The binder covers a patch of TsaE, a tRNA threonylcarbamoyladenosine biosynthesis protein from Bacteroidota, formed by the first strand, the loop and helix that follow it, and a stretch near the C-terminus. This surface mixes nonpolar side chains with acidic residues, lysines and histidines.

Target sequence: MDVIFSLVEINEVAKLLLEKMNNTGVLCLYGEMGAGKTTLVKAIAATLGVKDTVSSPTFSIINEYTLADGTPMYHLDLYRIKDEEEAIAAGVEHCLYSGALCMVEWPQHALSLIPENAVKCTLTLLPHNHRKLEINL

The starting design is a minibinder of 89 residues: SSSFAGLSPEERKERLAVMDERYKILEKLIDKLKEEPGVSAEVYFEYKYRIVKAFYDAEDEGAPLEELLEAVGEIMGEYMEEAREAAAQ

The two are predicted to dock like this:
């Protein structure tokens, strides 16, 4: 399933993506830097009513959020991760297999850890301020 | 795009100007999609994708405006019918 959208529509895209995932599981986000991956993660978090982070996010590989029902949601940024051993040492595997909703940027840096049932998306910048989101279920 | 291969600088400028003018037509069509109130977000994005893809494919292939408008017209007709059916539900 492919979606073309402008950034003013990003909250509607986040809702659609969450519906396809039943608000659960692992989401892998592919795309070049600047394509809008982190902006989409923030839109997903806002859709779920996330108010506060429980960790210091600026230099963390793992950002933990608290959902309205008190359960965690994770944003994993693997940009600086070189291999699976480094990811495991950082606690990435624990998050991926915790049963919590996980959003993973740069999943190619630890592919062997990604669950088989992960939803895979590619975000691409298009002309005229559009983005394409390719959803591979 | 391979459609720009072998063009002179002047030919590229002319092609880009035609593309920009055609894109303004596309924007008006997308705005028309947004005007239909009975349609789910999933249906809206499905048809928006089809229209925008038809536009880019036609530009990459150098297709005539008439072919682009015919393809988009068919997609728009399907969307309007789906919107009417949703509103009658």
């Amino acid at each position: 399933m492919d979606v073309i959208f402008s950034l003013v529509e990003i909250n509607e895209v986040a809702k659609l993506l969450l519906e396809k995932m039943n608000n659960t599981g692992v989401l892998c986000l592919y795309g070049e830097m600047g394509a809008g991956k982190t902006t989409l993660v923030k839109a997903i978090a806002a859709t779920l009513g996330v108010k506060d982070t429980v960790s210091s996010p600026t230099f963390s590989i793992i950002n933990e959020y608290t959902l309205a029902d008190g359960t965690p949601m994770y944003h994993l940024d693997l940009y600086r991760i070189k291999d699976e051993e480094e990811a495991i040492a950082a606690g990435v595997e624990h998050c991926l297999y915790s049963g919590a909703l996980c959003m993973v940027e740069w999943p190619q840096h630890a592919l062997s850890l990604i669950p088989e049932n992960a939803v895979k998306c590619t975000l691409t910048l298009l002309p005229h301020n559009h983005r394409k989101l390719e959803i591979n279920l | 795009s391979s459609s720009f291969a072998g063009l002179s600088p002047e030919e590229r400028k002319e092609r880009l100007a035609v593309m920009d003018e055609r894109y303004k037509i596309l924007e008006k069509l997308i705005d028309k999609l947004k005007e239909e109130p009975g349609v789910s977000a999933e249906v809206y994005f499905e048809y928006k994708y089809r229209i925008v893809k038809a536009f880019y494919d036609a530009e990459d292939e150098g297709a005539p405006l008439e072919e682009l408008l015919e393809a988009v017209g068919e997609i728009m007709g399907e969307y309007m019918e789906e919107a009417r059916e949703a509103a009658a539900q």

The binder's second helix lies across the target's first strand (Asp2, Val3, Ile4), loop (Glu9) and helix (Glu12, Val13, Leu16, Lys20), while its first helix reaches target His128 and His130. All structures and binding changes here come from a computational model, not from experiment. Each trial mutates the parent sequence, meaning the best design so far, and is compared with it.

## Trial 1: Position 42

What happens with Glu42 to Leu, in the binder's second helix?

Result: Predicted binding is about the same. Glu42 rests against target Leu16 and forms a salt bridge with target Lys20. Leucine gives up the bridge, keeps Leu16 and adds target Met1, so nonpolar contact may make up for the lost charge pair. The mutation is not kept.

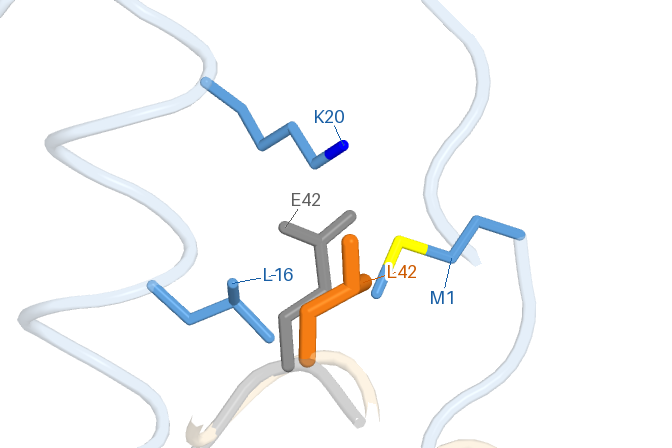
Glu42 to Leu, with the old side chain in gray, the new one in orange, and target Met1, Leu16 and Lys20 in blue. The close-ups each come from a single predicted structure, whose polar contacts are dashed; the discussion ignores those that don't recur across predictions.

## Trial 2: Position 45

How does Phe45 to Leu, one turn along the same helix, fare?

Result: The mutation is computed to be strongly unfavorable and is dropped. The phenylalanine ring lies against target Val3, Glu9, Glu12 and Val13, spanning strand, loop and helix. With leucine, the model cannot place the binder reliably, so the new contacts are unknown. Being nonpolar is apparently not enough here.

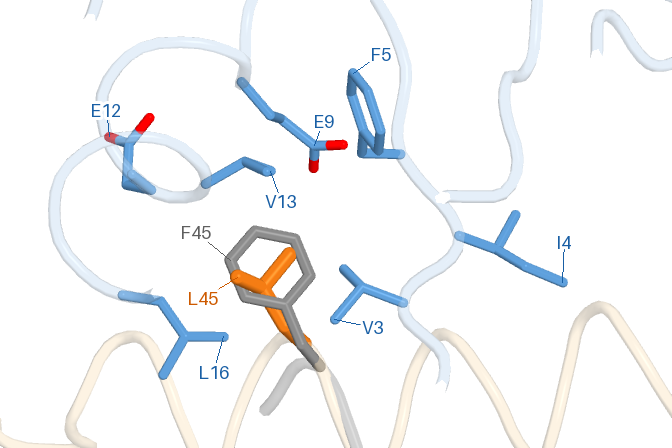
Phe45 to Leu, among target residues including Val3, Glu9, Glu12 and Val13.

## Trial 3: Position 45

What does Phe45 to Val do?

Result: By the model, this variant is far less likely to bind, and the parent sequence stays. No dependable bound arrangement emerges. Valine is short and branches near the backbone, so it probably cannot reach across from target Val3 to Val13 as the ring does. It also suits helices less well.

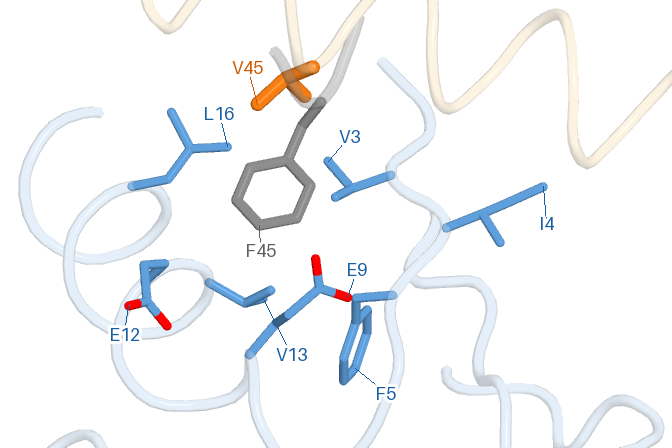
Phe45 to Val, with target Val3, Val13, Leu16 and their neighbors.

## Trial 4: Position 42

What follows from reversing a charge with Glu42 to Arg?

Result: The change is computed to be roughly neutral and is not carried forward. The salt bridge to target Lys20 disappears, and arginine only grazes target Leu16. This suggests that the bridge contributes little, as is common for charge pairs exposed to water.

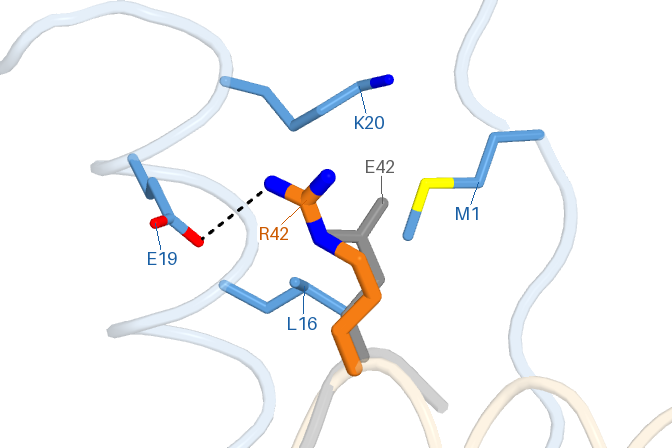
Glu42 to Arg, beside target Met1, Leu16, Glu19 and Lys20.

## Trial 5: Position 49

How does the binder respond to Tyr49 to Arg, in its second helix?

Result: It is predicted to bind about as well, so tyrosine stays. Tyr49 lies along target Asp2 and Ile4 and hydrogen bonds to Asp2. Arginine covers both residues but loses that bond and forms no salt bridge, despite its positive charge. Elsewhere, binder Met19 meets target His128 and binder Tyr56 hydrogen bonds to it, which may offset the loss.

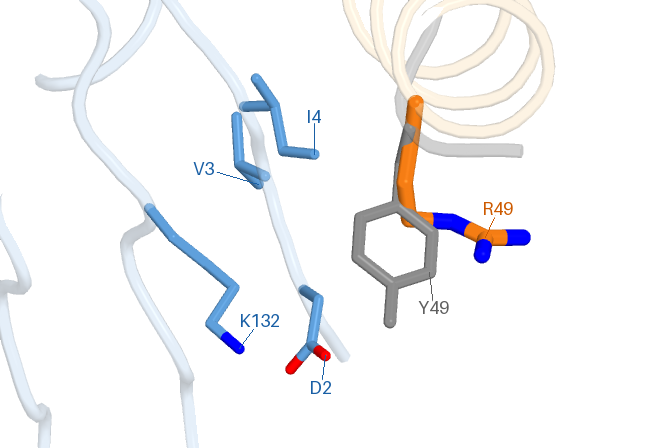
Tyr49 to Arg, with target Asp2, Val3, Ile4 and Lys132.

## Trial 6: Position 45

What is the effect of Phe45 to Glu?

Result: The variant is predicted to bind far worse and is set aside. The model settles on no convincing complex. A plausible reason is that glutamate removes the ring from target Val3 and Val13 while bringing negative charge close to target Glu9 and Glu12.

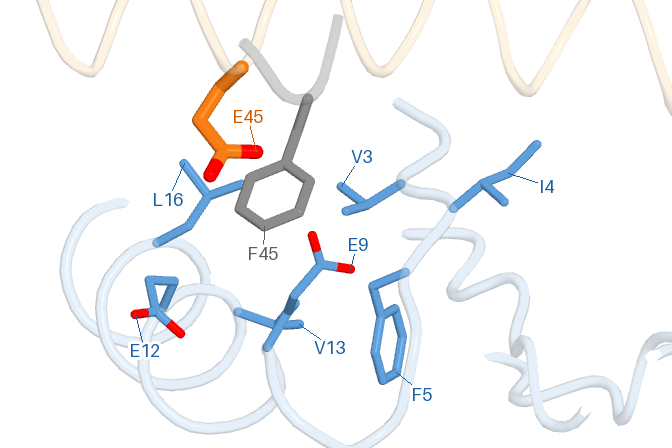
Phe45 to Glu, near target residues including Glu9, Glu12 and Val13.

## Trial 7: Position 20

What does Asp20 to Thr, in the binder's first helix, change?

Result: Computed binding hardly moves, and the parent sequence stands. Aspartate only brushes target His128, and threonine makes no lasting contact with the target. There seems to be little to lose at this edge of the interface.

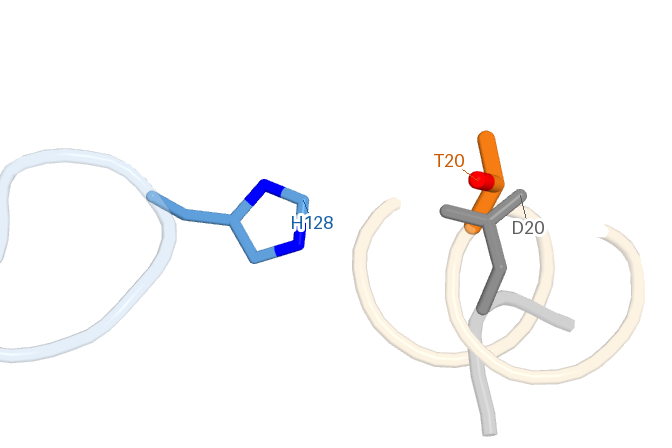
Asp20 to Thr, shown with target His128.

## Trial 8: Position 56

How does Tyr56 to Met, late in the binder's second helix, compare?

Result: By the model, it is about equally likely to bind, and it is not adopted. Tyrosine lightly touches target Leu126, Pro127 and His128. Methionine sits more firmly on Leu126 alone, while binder Lys48 gains contact with target Ile4. The exchange appears to be an even one.

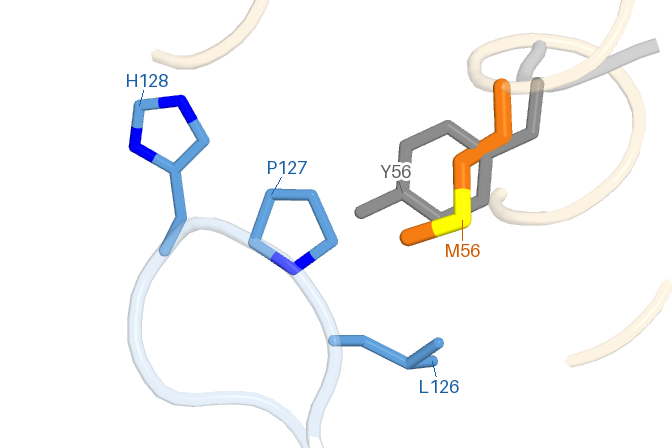
Tyr56 to Met, next to target Leu126, Pro127 and His128.

## Trial 9: Position 42

What comes of Glu42 to Met?

Result: The prediction is essentially unchanged, so glutamate remains. Like leucine, methionine lies against target Met1 and Leu16 and forfeits the salt bridge to target Lys20. A longer, more flexible nonpolar chain seems to offer no extra advantage.

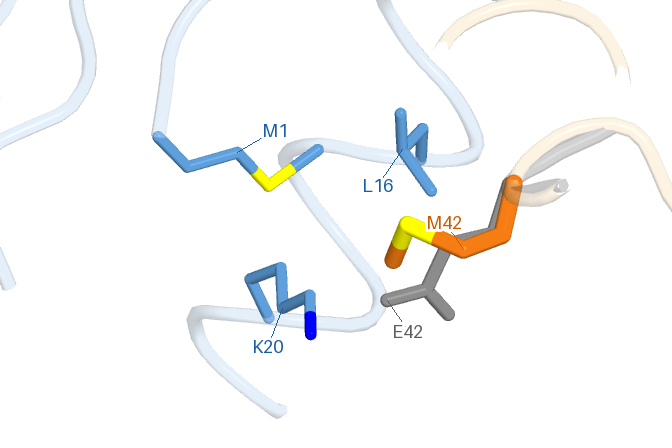
Glu42 to Met, with target Met1, Leu16 and Lys20.

## Trial 10: Position 20

What happens with Asp20 to His?

Result: The mutation is computed to be about neutral and is not kept. Although larger, histidine finds no stable target contact to replace aspartate's slight touch on target His128. Binder Lys48 again meets target Ile4, without evident benefit.

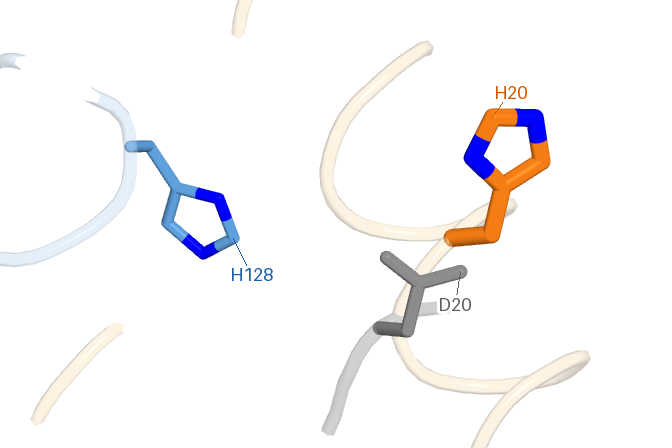
Asp20 to His, shown with target His128.

## Trial 11: Position 34

How does Lys34 to Gln, in the binder's first helix, fare?

Result: Predicted binding stays level, and lysine is retained. Lys34 makes only glancing contact with target Glu9, whereas glutamine hydrogen bonds to it. The new bond may merely replace bonds that both side chains would otherwise make with water.

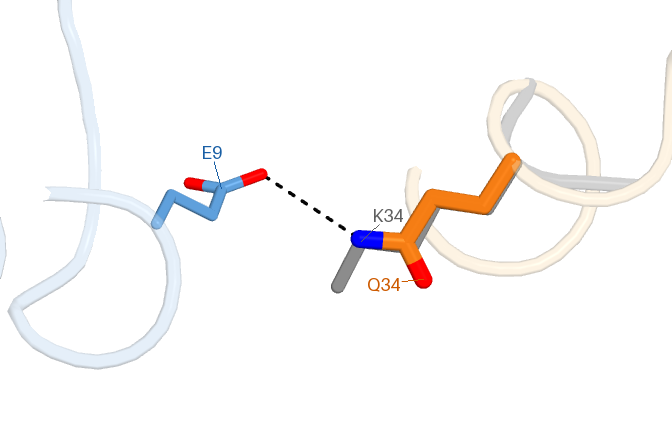
Lys34 to Gln, beside target Glu9.

## Trial 12: Position 42

What does Glu42 to Val do?

Result: The variant is predicted to bind much like the parent sequence, which stays. Valine cannot pair with target Lys20 and scarcely reaches target Leu16. With acidic, basic and nonpolar residues all faring alike, binder position 42 looks tolerant.

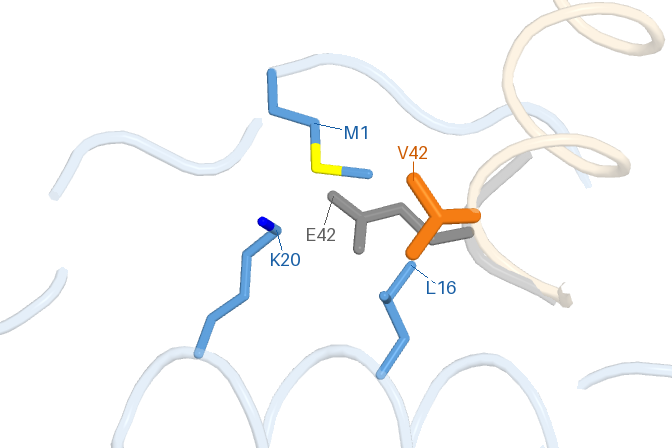
Glu42 to Val, near target Met1, Leu16 and Lys20.

## Trial 13: Position 45

What follows from Phe45 to Asp?

Result: The model makes binding far less likely, and the mutation is discarded. The binder has no trustworthy placement from which to read contacts. Aspartate probably shares the drawbacks inferred for glutamate, covering the target's valines poorly and repelling target Glu9 and Glu12.

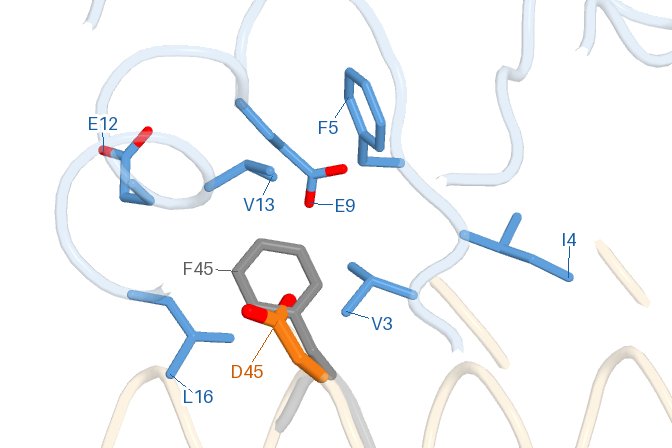
Phe45 to Asp, with the variant laid onto the parent sequence's pose, among target residues including Val3, Glu9, Glu12 and Val13.

## Trial 14: Position 52

What is the effect of Val52 to Phe, in the binder's second helix?

Result: The mutation is computed to be favorable and enters the parent sequence. Valine contacts only target Ile4, while phenylalanine reaches target His130 as well. Binder Lys48 also gains contact with Ile4 and a hydrogen bond to His130. The larger side chain probably helps by filling space between the target's first strand and its C-terminal stretch.

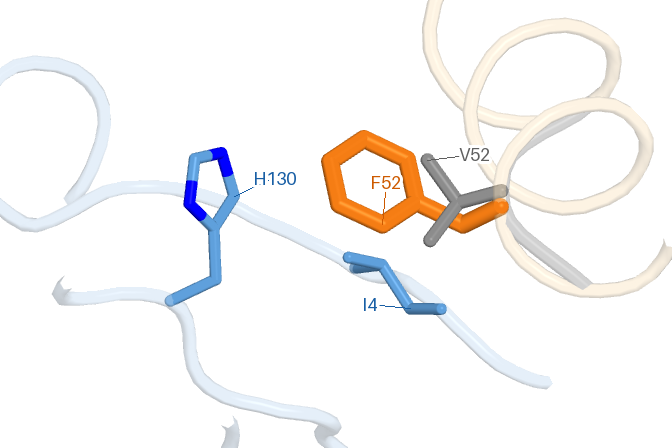
Val52 to Phe, with target Ile4 and His130.

## Trial 15: Position 45

How does Phe45 to Tyr compare?

Result: This variant is predicted to bind worse, so Phe45 stays. Tyrosine keeps the ring contacts with target Val3, Glu9, Glu12 and Val13 and adds a hydrogen bond to Glu12. Binder Tyr23 gains contact with target His130 and binder Lys34 forms a salt bridge with Glu12, but binder Lys48 loses target Ile4 and its bond to His130. Accommodating the hydroxyl in a partly nonpolar site may cost more than its bond returns.

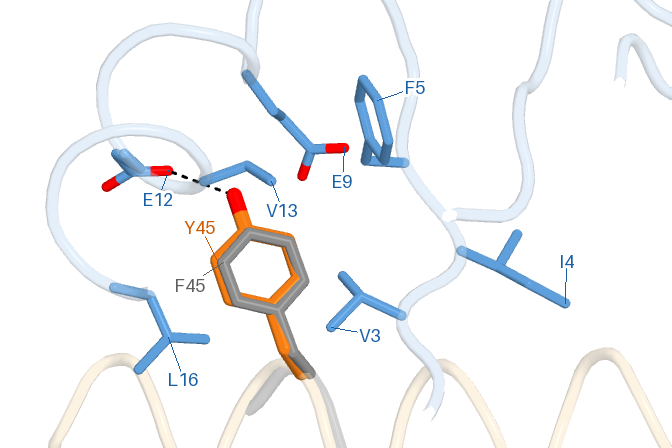
Phe45 to Tyr, with target Val3, Glu9, Glu12, Val13 and nearby residues.

## Trial 16: Position 41

What comes of Ala41 to Leu, near the start of the binder's second helix?

Result: The design is more likely to bind, by the model, and Leu41 joins Phe52 in the parent sequence. Alanine has no persistent target contact, whereas leucine rests on target Glu12 and Lys15, presumably against the carbon portions of these charged side chains. Binder Phe45 now reaches target Leu16 too. Binder Tyr23 gains packing and a hydrogen bond with target His130, while binder Lys48 loses its bond there. Broader coverage of the target's helix is a likely source of the gain.

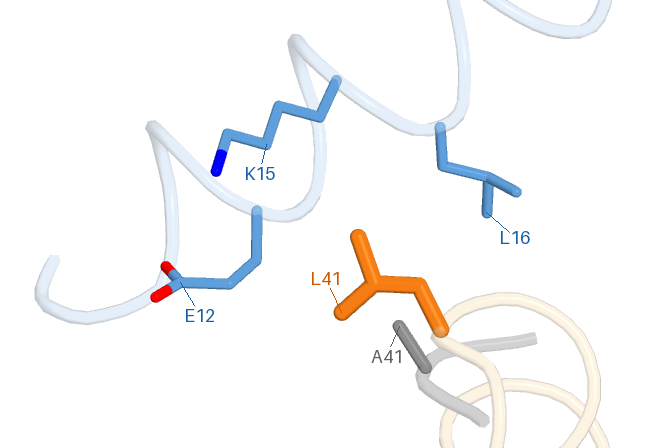
Ala41 to Leu, beside target Glu12, Lys15 and Leu16.

## Trial 17: Position 52

What happens with Phe52 to Met?

Result: The variant is predicted to bind better and becomes the parent sequence. Both side chains contact target Ile4 and His130, so their partners alone do not explain the difference. Binder Lys48 regains its hydrogen bond to His130, binder Phe55 meets target His128, and binder Tyr56 bonds to the backbone of target Pro127. Hydrogen bonds from binder Asp20 to His128 and binder Tyr23 to His130 are lost. Flexible methionine may let the second helix settle more snugly.

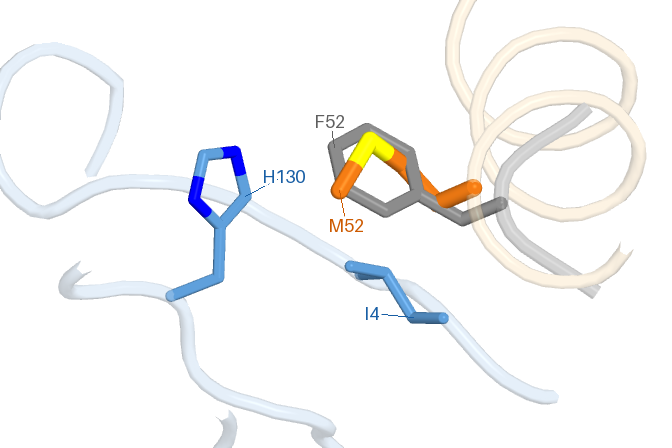
Phe52 to Met, with target Ile4 and His130.

## Trial 18: Position 45

What does Phe45 to His do?

Result: The mutation is computed to be unfavorable and is not kept. Histidine still lies against target Val3, Glu9 and Leu16, but it loses Val13 and trades packing against Glu12 for a hydrogen bond. Binder Lys34 switches its salt bridge from target Glu9 to Glu12, and binder Leu41 shifts from target Lys15 to Leu16. Binder Lys48 loses its bond to target His130, while binder Asp20 regains one to target His128. The smaller, more polar ring probably fills the site less well.

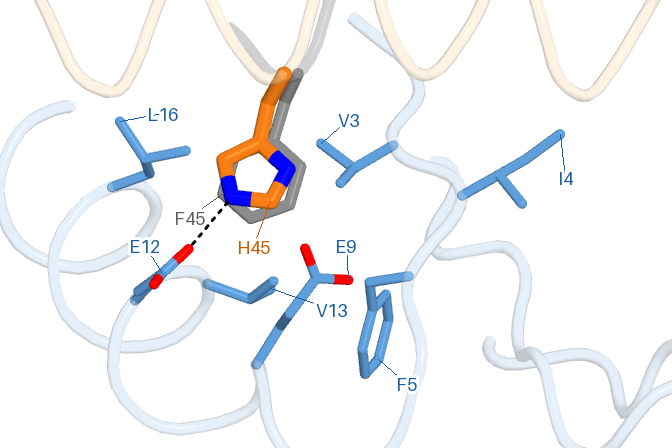
Phe45 to His, among target residues including Val3, Glu9, Glu12, Val13 and Leu16.

## The final design

The best design carries Ala41 to Leu and Val52 to Met, and is predicted to bind far better than the starting design, with a confidently modelled interface.

Final sequence: SSSFAGLSPEERKERLAVMDERYKILEKLIDKLKEEPGVSLEVYFEYKYRIMKAFYDAEDEGAPLEELLEAVGEIMGEYMEEAREAAAQ

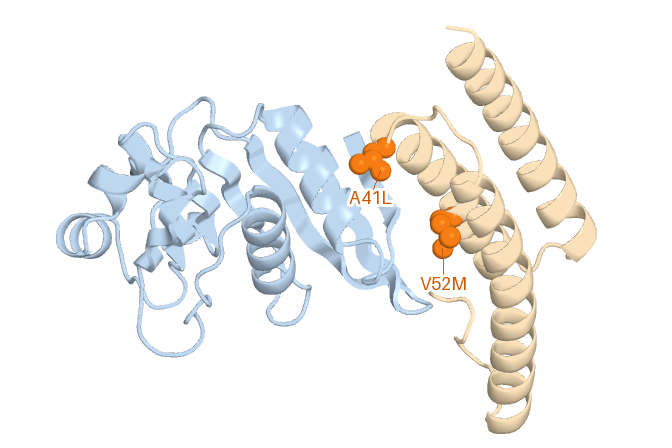
The whole final complex, with the target in pale blue, the binder in pale orange, and the mutated side chains Leu41 and Met52 as orange spheres.

## What this target wants

The predictions favor phenylalanine at binder position 45, set against target Val3, Glu9, Glu12, Val13 and Leu16. On either side of it, they favor nonpolar side chains with enough reach: leucine over alanine at 41, against target Glu12 and Lys15, and methionine at 52, across target Ile4 and His130. Phenylalanine at 52 is predicted to beat valine but to trail methionine.

Around this core, binder Lys34, Tyr44 and Lys48 make polar contacts with target Glu9, binder Tyr49 covers the first strand, and binder Tyr23, Phe55 and Tyr56 meet the C-terminal stretch. The mutations tried at binder positions 20, 34, 42, 49 and 56 make little predicted difference.

Above all, the predictions argue against replacing Phe45. Leucine, valine and the acidic residues are computed to be highly unfavorable there, and the polar rings of tyrosine and histidine are predicted to bind worse even though each adds a hydrogen bond to target Glu12.